Student: The target is a protein from Alcaligenaceae containing a bacteriophage lambda replication protein O N-terminal domain. Its site combines helices with neighboring loops and a short stretch of strand, and the binder is a nanobody, numbered sequentially along its chain.

Target sequence: MAKRDHRKGALQFRFVAIPVPVLESAEYRALPDSARSLLIDLLMQFSGKNNGRLCTSFVAMQRYGWTSKSKLERAKAALLQTPFILITRRGRPPNTSEWVGVTWFQLDYDRSMDLVPRDWPLNNFQTIESGSIDPNQGREKQFHHPRIRGDRTALPGAITPESGAIA

Starting nanobody: EVQLVESGGGVVQPGGSLRLSCAASGFTISTSTMYWYRQAAGIERELIAAILNDGSTYYVDSVKGRFTISRDNSENTMYLQMNSLRAEDTGLYYCATYLRLRGGPLRKYWGQGTLVTVSS

The two are predicted to dock like this:
Amino acid sequence: MAKRDHRKGALQFRFVAIPVPVLESAEYRALPDSARSLLIDLLMQFSGKNNGRLCTSFVAMQRYGWTSKSKLERAKAALLQTPFILITRRGRPPNTSEWVGVTWFQLDYDRSMDLVPRDWPLNNFQTIESGSIDPNQGREKQFHHPRIRGDRTALPGAITPESGAIA
Amino acid sequence: EVQLVESGGGVVQPGGSLRLSCAASGFTISTSTMYWYRQAAGIERELIAAILNDGSTYYVDSVKGRFTISRDNSENTMYLQMNSLRAEDTGLYYCATYLRLRGGPLRKYWGQGTLVTVSS
Repeated sequence: MAKRDHRKGALQFRFVAIPVPVLESAEYRALPDSARSLLIDLLMQFSGKNNGRLCTSFVAMQRYGWTSKSKLERAKAALLQTPFILITRRGRPPNTSEWVGVTWFQLDYDRSMDLVPRDWPLNNFQTIESGSIDPNQGREKQFHHPRIRGDRTALPGAITPESGAIA
Repeated sequence: EVQLVESGGGVVQPGGSLRLSCAASGFTISTSTMYWYRQAAGIERELIAAILNDGSTYYVDSVKGRFTISRDNSENTMYLQMNSLRAEDTGLYYCATYLRLRGGPLRKYWGQGTLVTVSS
């Protein structure tokens, strides 16, 4: 009978989980320190059953040491431009708070969300389909670089640009 | 239709300067994070710089202090000013962004790349 005693201390404590590929990604590396802190504080809210109902409101975040609403809003804006989080319910003050979910967990769906479970972009940080031809495709085959494949990207994701006309 | 077009690459001596441009169409660059990547032969593309929608910037250590990312929202164009160029800066330079067009999935958009060669 195998015992797990060498892991008891780690298993006894709650911990937040961030995949190493997320930490190594270009999108994570480009985040300001405040946005990295916000991601961890959002993961502190995750109970295992509430993904998609995490709150970024200043009131909710004060208990994690946030003292500046404007700094919090800037950190949130930076995270929303990554594949790591997605708004699942738009905020409508005073009665409705904004919700977000973290994309490396399954969605804990709620009927008030602005998306359906089929559109949840589980693990979309790994590979996102290109909207344009990837110019490096031939070079990659020549050098035989292993890449992660099979990423599903049928998703409501990052904030889309408005049709603010260009030129 | 979303398009990114890089320009400004060329051959330059060590210590020289170049300014790369990334002209965007089909979306407004001020609303997304814009990235510069470079690719040396035999290596995967590496992120080198980013500019976020609030104007804050990120650089990898190897280019910090030598390269400056910027954008001109009226021209819908991002720039990379590269100073004090070194042989190791040789490679293809790409701009990129993530967009979710209305009703669609999140996608990554790349330009075609512009070649920078630093050689004596």

How are the variants judged?

Tutor: Structures and outcomes alike are computed, with each effect called from a structure prediction model's interface score and nothing measured in a lab. Each variant is compared with the working design, the best so far.

Student: What does R107L in CDR3 do?

Tutor: Predicted binding is unchanged, so the start remains the working design. Binder Arg107 lies against target Glu129 and Gly131, forming a salt bridge with the glutamate. Leucine keeps both neighbors in a shifted pose, suggesting that the charge pair is dispensable.

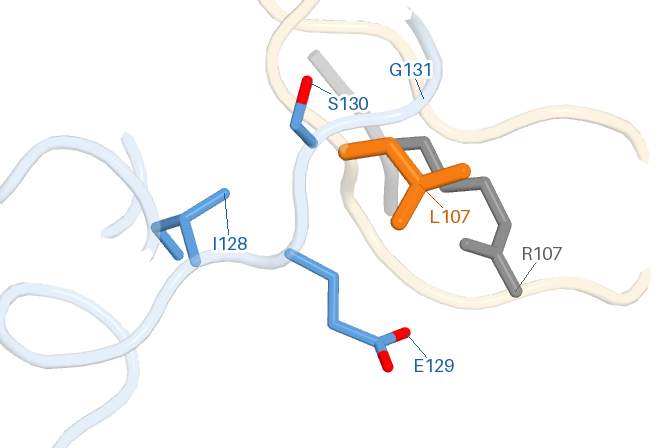
R107L, with the old side chain gray, the new one orange, and target Ile128 through Gly131 blue. These views use one predicted model apiece and draw its polar contacts as dashes; the text goes by what most predictions agree on, which may be fewer bonds.

Student: And L106I/K108R?

Tutor: Computed binding goes down sharply, with no reliable pose. Binder Leu106 normally rests on target Pro83 and Ile128, while binder Lys108 pairs with target Glu27 and hydrogen-bonds through its backbone to the target's Glu129 to Gly131 stretch. Both replacements preserve chemical character, so shape may matter, but their effects cannot be separated.

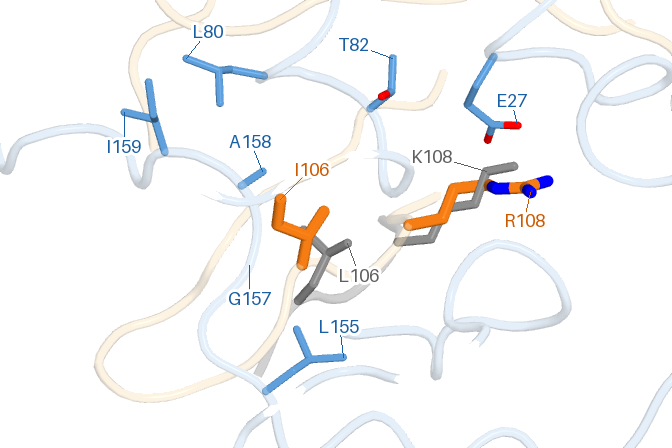
L106I/K108R overlaid on the earlier pose, near target Glu27, Leu80 and Thr82.

Student: What about Y109P?

Tutor: It is predicted to bind worse. Binder Tyr109 leans on target Gly131, and the variant's placement is uncertain. Proline restricts the backbone and lacks an amide hydrogen, which might disturb the backbone bonding next door.

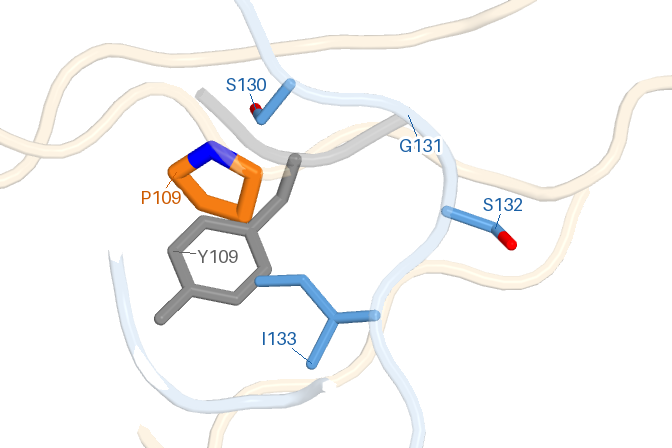
Y109P beside target Ser130 through Ile133.

Student: How does Y35Q/K108Q fare?

Tutor: It is far inferior by the score, and its contacts cannot be trusted. Binder Tyr35, in CDR1, only grazes target Glu27, Ala30 and Gln81. Neutral glutamine at 108 cannot keep the salt bridge to that glutamate, though either replacement could be responsible.

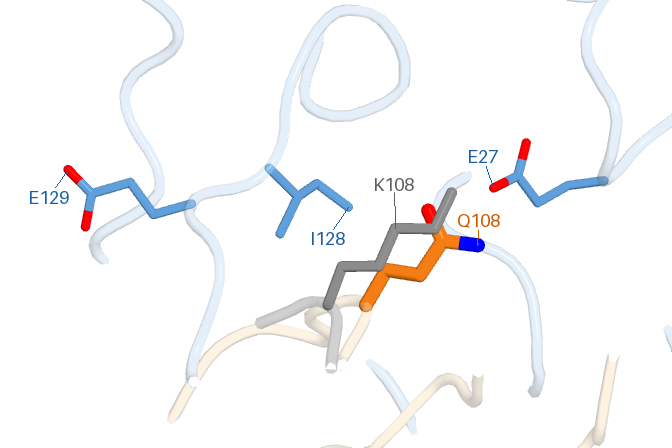
K108Q overlaid on the earlier pose, near target Glu27, Ile128 and Glu129.

Student: And R100S/K108T?

Tutor: Predicted binding is greatly reduced, with no dependable pose. Binder Arg100 merely brushes target Leu86, Leu155 and Pro156, while threonine at 108 lacks lysine's reach and charge. Losing binder Lys108 is common to these paired replacements, which implicates it without isolating it.

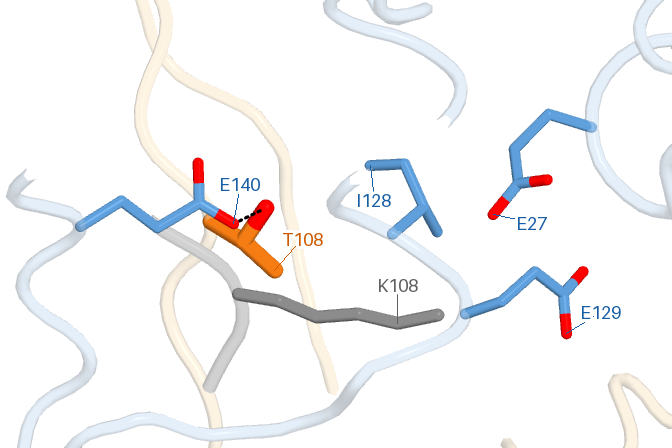
K108T with target Glu27, Ile128, Glu129 and Glu140.

Student: What does R100I do alone?

Tutor: This variant is predicted to bind more weakly. A hydrophobic side chain might seem suited to the target leucines near binder Arg100, yet no convincing pose emerges. The arginine's faint contacts do not explain the loss.

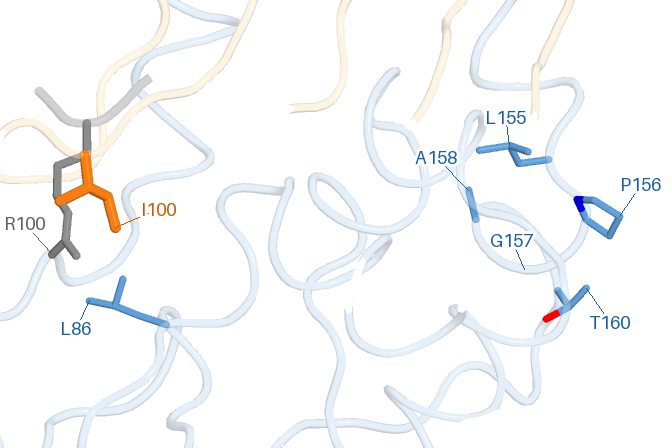
R100I near target Leu86, Leu155 and Pro156.

Student: And R100L?

Tutor: Computed binding goes down here too, and the placement stays uncertain. Since differently branched hydrophobic residues both lose ground, arginine's length, charge or hydrogen bonding probably matters.

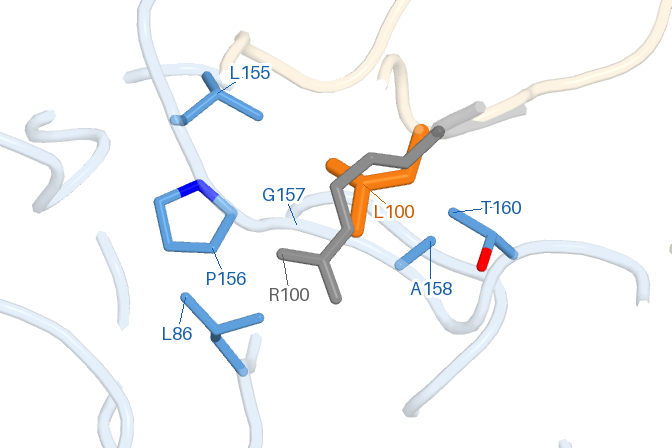
R100L overlaid on the earlier pose, near target Leu86, Leu155 and Pro156.

Student: What happens with Y35D?

Tutor: It is predicted to bind far worse, without a trustworthy pose. The light target contacts of binder Tyr35 hardly account for that. Aspartate may repel target Glu27, or the lost ring may support the nanobody's own loops.

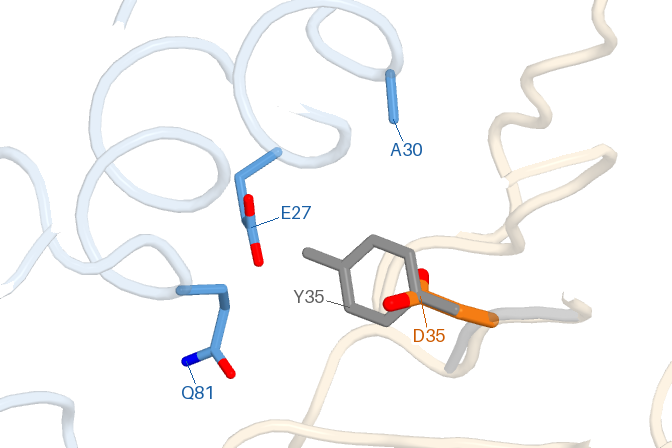
Y35D overlaid on the earlier pose, near target Glu27, Ala30 and Gln81.

Student: What about R102G in CDR3?

Tutor: Predicted binding is improved, and this becomes the working design. Binder Arg102 scarcely reaches target Glu162, and glycine has no lasting target contact. The pose shifts, and binder Leu106 leaves target Ile128. These contacts do not explain the gain; glycine may let the loop bend more favorably.

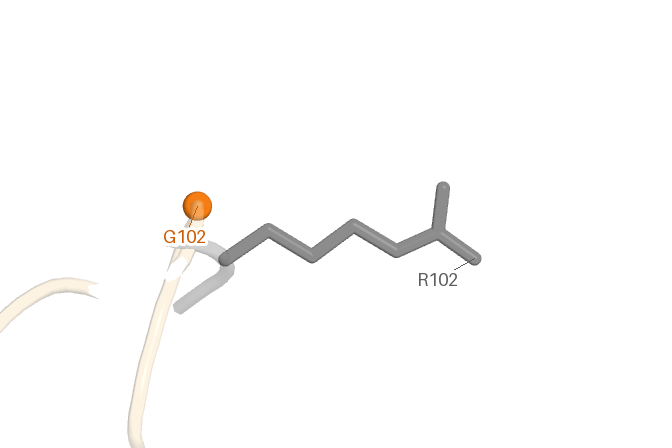
R102G, with the old binder overlaid on the new pose and no target residue close enough to draw.

Student: With Gly102 in the binder, what does Y98K do?

Tutor: Computed binding goes down steeply. Binder Tyr98 hydrogen-bonds to target Glu27 and sits against both it and target Ile128. Lysine could in principle pair with the glutamate, but the variant has no reliable pose, so an opposite charge seems insufficient.

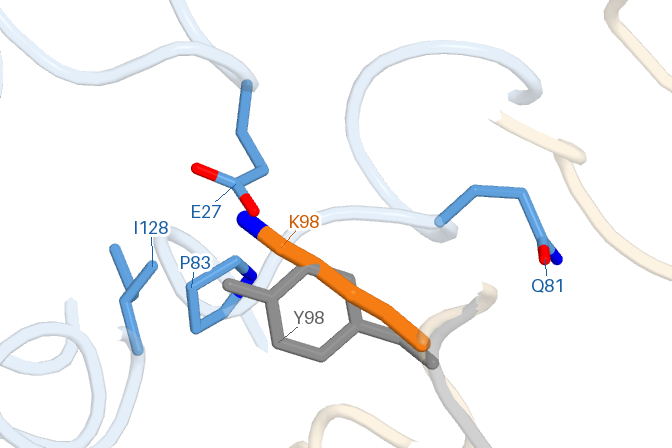
Y98K overlaid on the earlier pose, near target Glu27, Gln81, Pro83 and Ile128.

Student: And Y98D?

Tutor: Predicted binding is again greatly reduced, leaving the new contacts uncertain. Charged aspartate cannot donate tyrosine's hydrogen bond and may repel target Glu27. With both charges disfavored, this position may prefer a neutral residue.

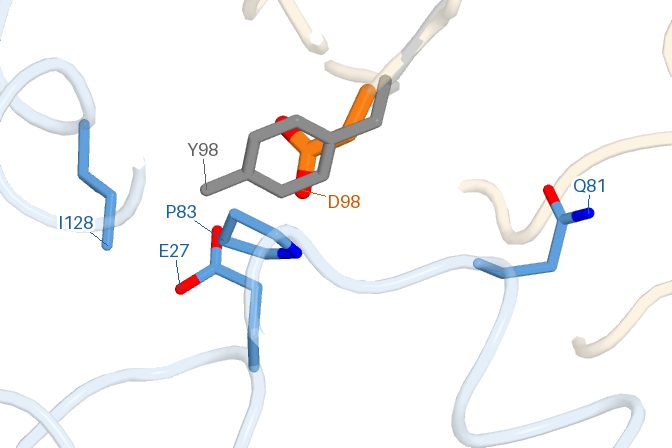
Y98D overlaid on the earlier pose, near target Glu27, Gln81, Pro83 and Ile128.

Student: What does R107L do on this working design?

Tutor: It is predicted to bind better and is carried forward with R102G. Here binder Arg107 has no persistent target contact, whereas leucine rests on target Glu129. The pose moves, bringing binder framework Gln112 against target Pro135. The same replacement makes no difference on the starting design, perhaps because there it costs a salt bridge.

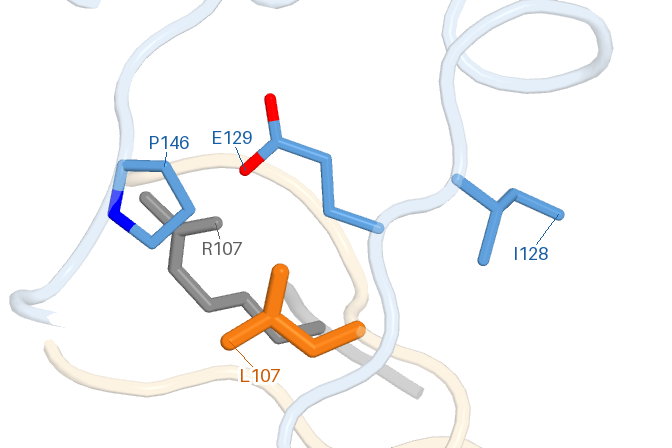
R107L with target Ile128, Glu129 and Pro146.

Student: How about Y98N/P105L?

Tutor: This variant is predicted to bind far more tightly and becomes the working design. Binder Asn98 keeps the hydrogen bond to target Glu27 and packs against target Ile128, consistent with a neutral donor suiting this position. Binder Pro105 lies on target Ile148, whereas its leucine replacement only skims target Pro121, Asn124 and Thr127.

In the shifted pose, binder Arg100 gains a hydrogen bond to the backbone of target Leu80. Binder Leu106 returns to target Ile128, and binder Lys108 pairs backbone to backbone with that isoleucine. A smaller residue at 98 or the removal of proline could let CDR3 settle differently, but neither replacement can take the credit alone.

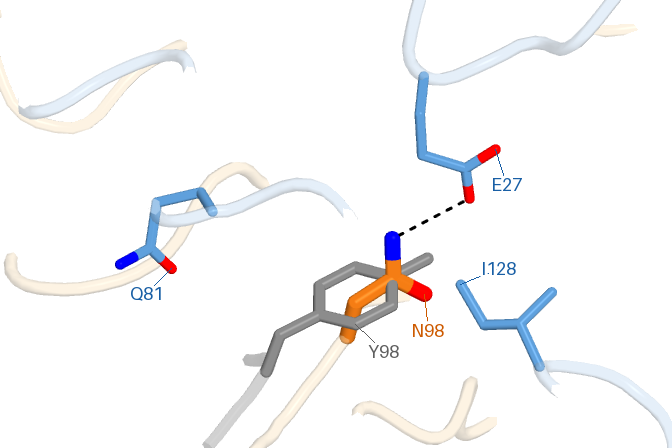
Y98N with target Glu27, Gln81 and Ile128.

Student: What does D54F in CDR2 do?

Tutor: Predicted binding is essentially unchanged, so binder Asp54 stays. It forms a salt bridge with target Arg74, while phenylalanine lies against target Arg74 and Ala77 in an altered pose. The added packing may offset the lost charge pair.

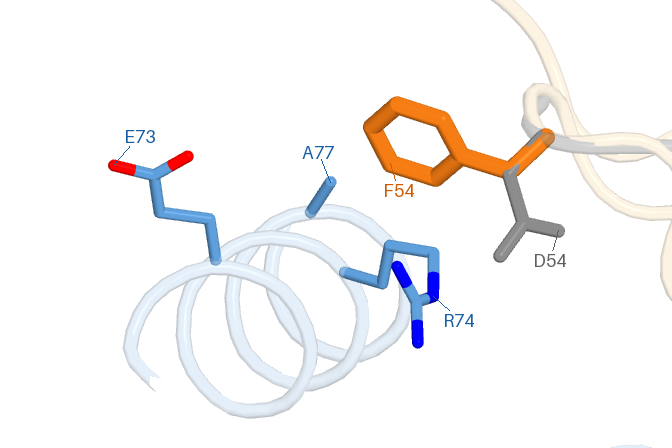
D54F near target Glu73, Arg74 and Ala77, with the old binder overlaid on the new pose.

Student: And L52E?

Tutor: It is inferior by the score. Both binder Leu52 and the glutamate touch target Pro32, but the pose shifts: binder Asn98 loses its packing against target Ile128, and binder Lys108 its packing against target Glu129. A carboxylate probably suits the nonpolar proline ring poorly, with effects that extend to CDR3.

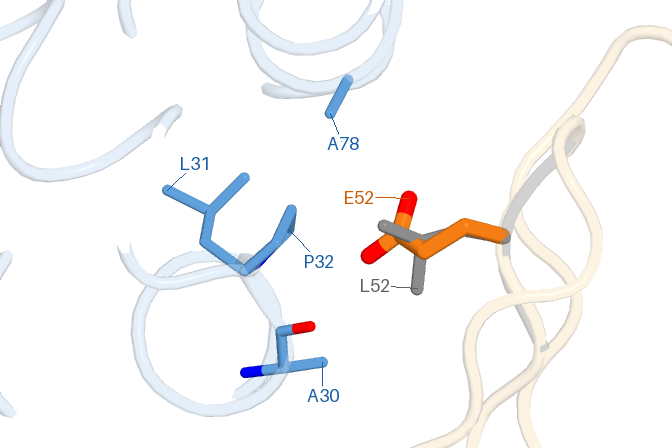
L52E near target Ala30, Pro32 and Ala78, with the old binder overlaid on the new pose.

Student: What about the reversal, L107R?

Tutor: Computed binding stays about level, and the working design keeps Leu107, which contacts target Ile128 and Gly131. Arginine instead hydrogen-bonds to the backbone of target Gly131 and rests on target Ile133. As the pose shifts, binder Lys108 and Trp110 gain backbone bonds to target Ile133, while that lysine loses its backbone bond to target Ile128 and its packing on target Glu129. The exchanges appear to balance.

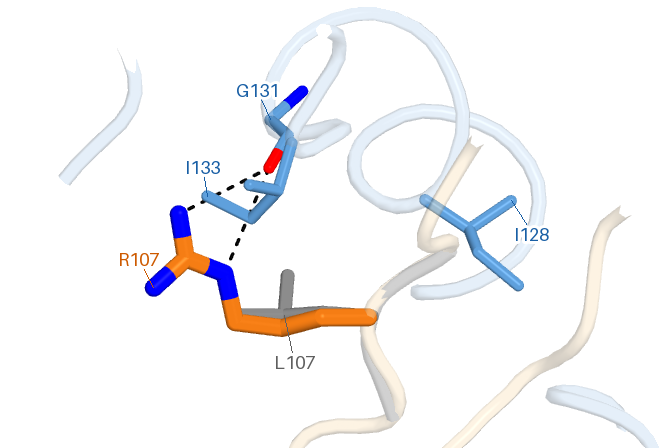
L107R near target Ile128, Gly131 and Ile133, with the old binder overlaid on the new pose.

Student: Which design ranks best overall?

Tutor: The one carrying Y98N/R102G/P105L/R107L. It is predicted to bind far better than the start, with a confidently modelled interface.

Its sequence: EVQLVESGGGVVQPGGSLRLSCAASGFTISTSTMYWYRQAAGIERELIAAILNDGSTYYVDSVKGRFTISRDNSENTMYLQMNSLRAEDTGLYYCATNLRLGGGLLLKYWGQGTLVTVSS

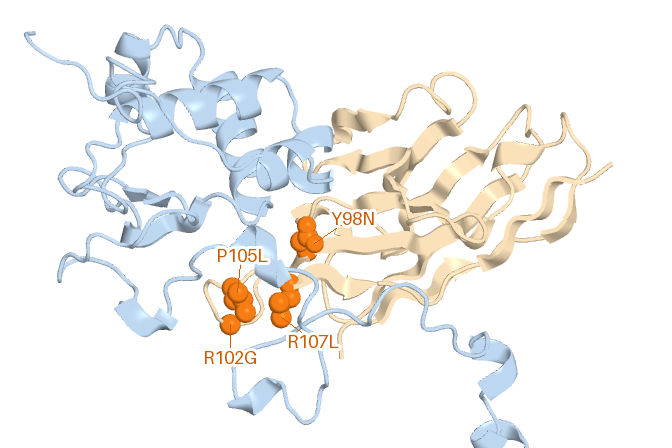
The whole complex, with the target pale blue, the binder pale orange, and side chains that differ from the start as orange spheres.

Student: So what does this target want from a binder?

Tutor: The predictions favor a CDR3 fitted around target Glu27 and Ile128. That means a neutral hydrogen-bond donor at binder 98, and probably lysine at 108, which bridges to target Glu27 and Glu129. They favor arginine at binder 100, which bonds to the backbone of target Leu80, Thr82 and Ile85. Binder Leu106 covers target Thr82, Pro83 and Ile128, though like Lys108 it is never replaced alone.

Elsewhere in the binder, glycine is favored at 102, and leucine at 105 together with Asn98. Nonpolar Leu52 suits target Pro32, while binder Tyr37, Leu47 and Tyr58 lie along the helix bearing target Ala26, Arg29 and Ala30. In the best design, binder position 54 accepts aspartate or phenylalanine, and 107 leucine or arginine.

The predictions disfavor lysine or aspartate at binder 98, aspartate at 35, glutamate at 52, leucine or isoleucine at 100, proline at 109, and each tested combination that removes Lys108.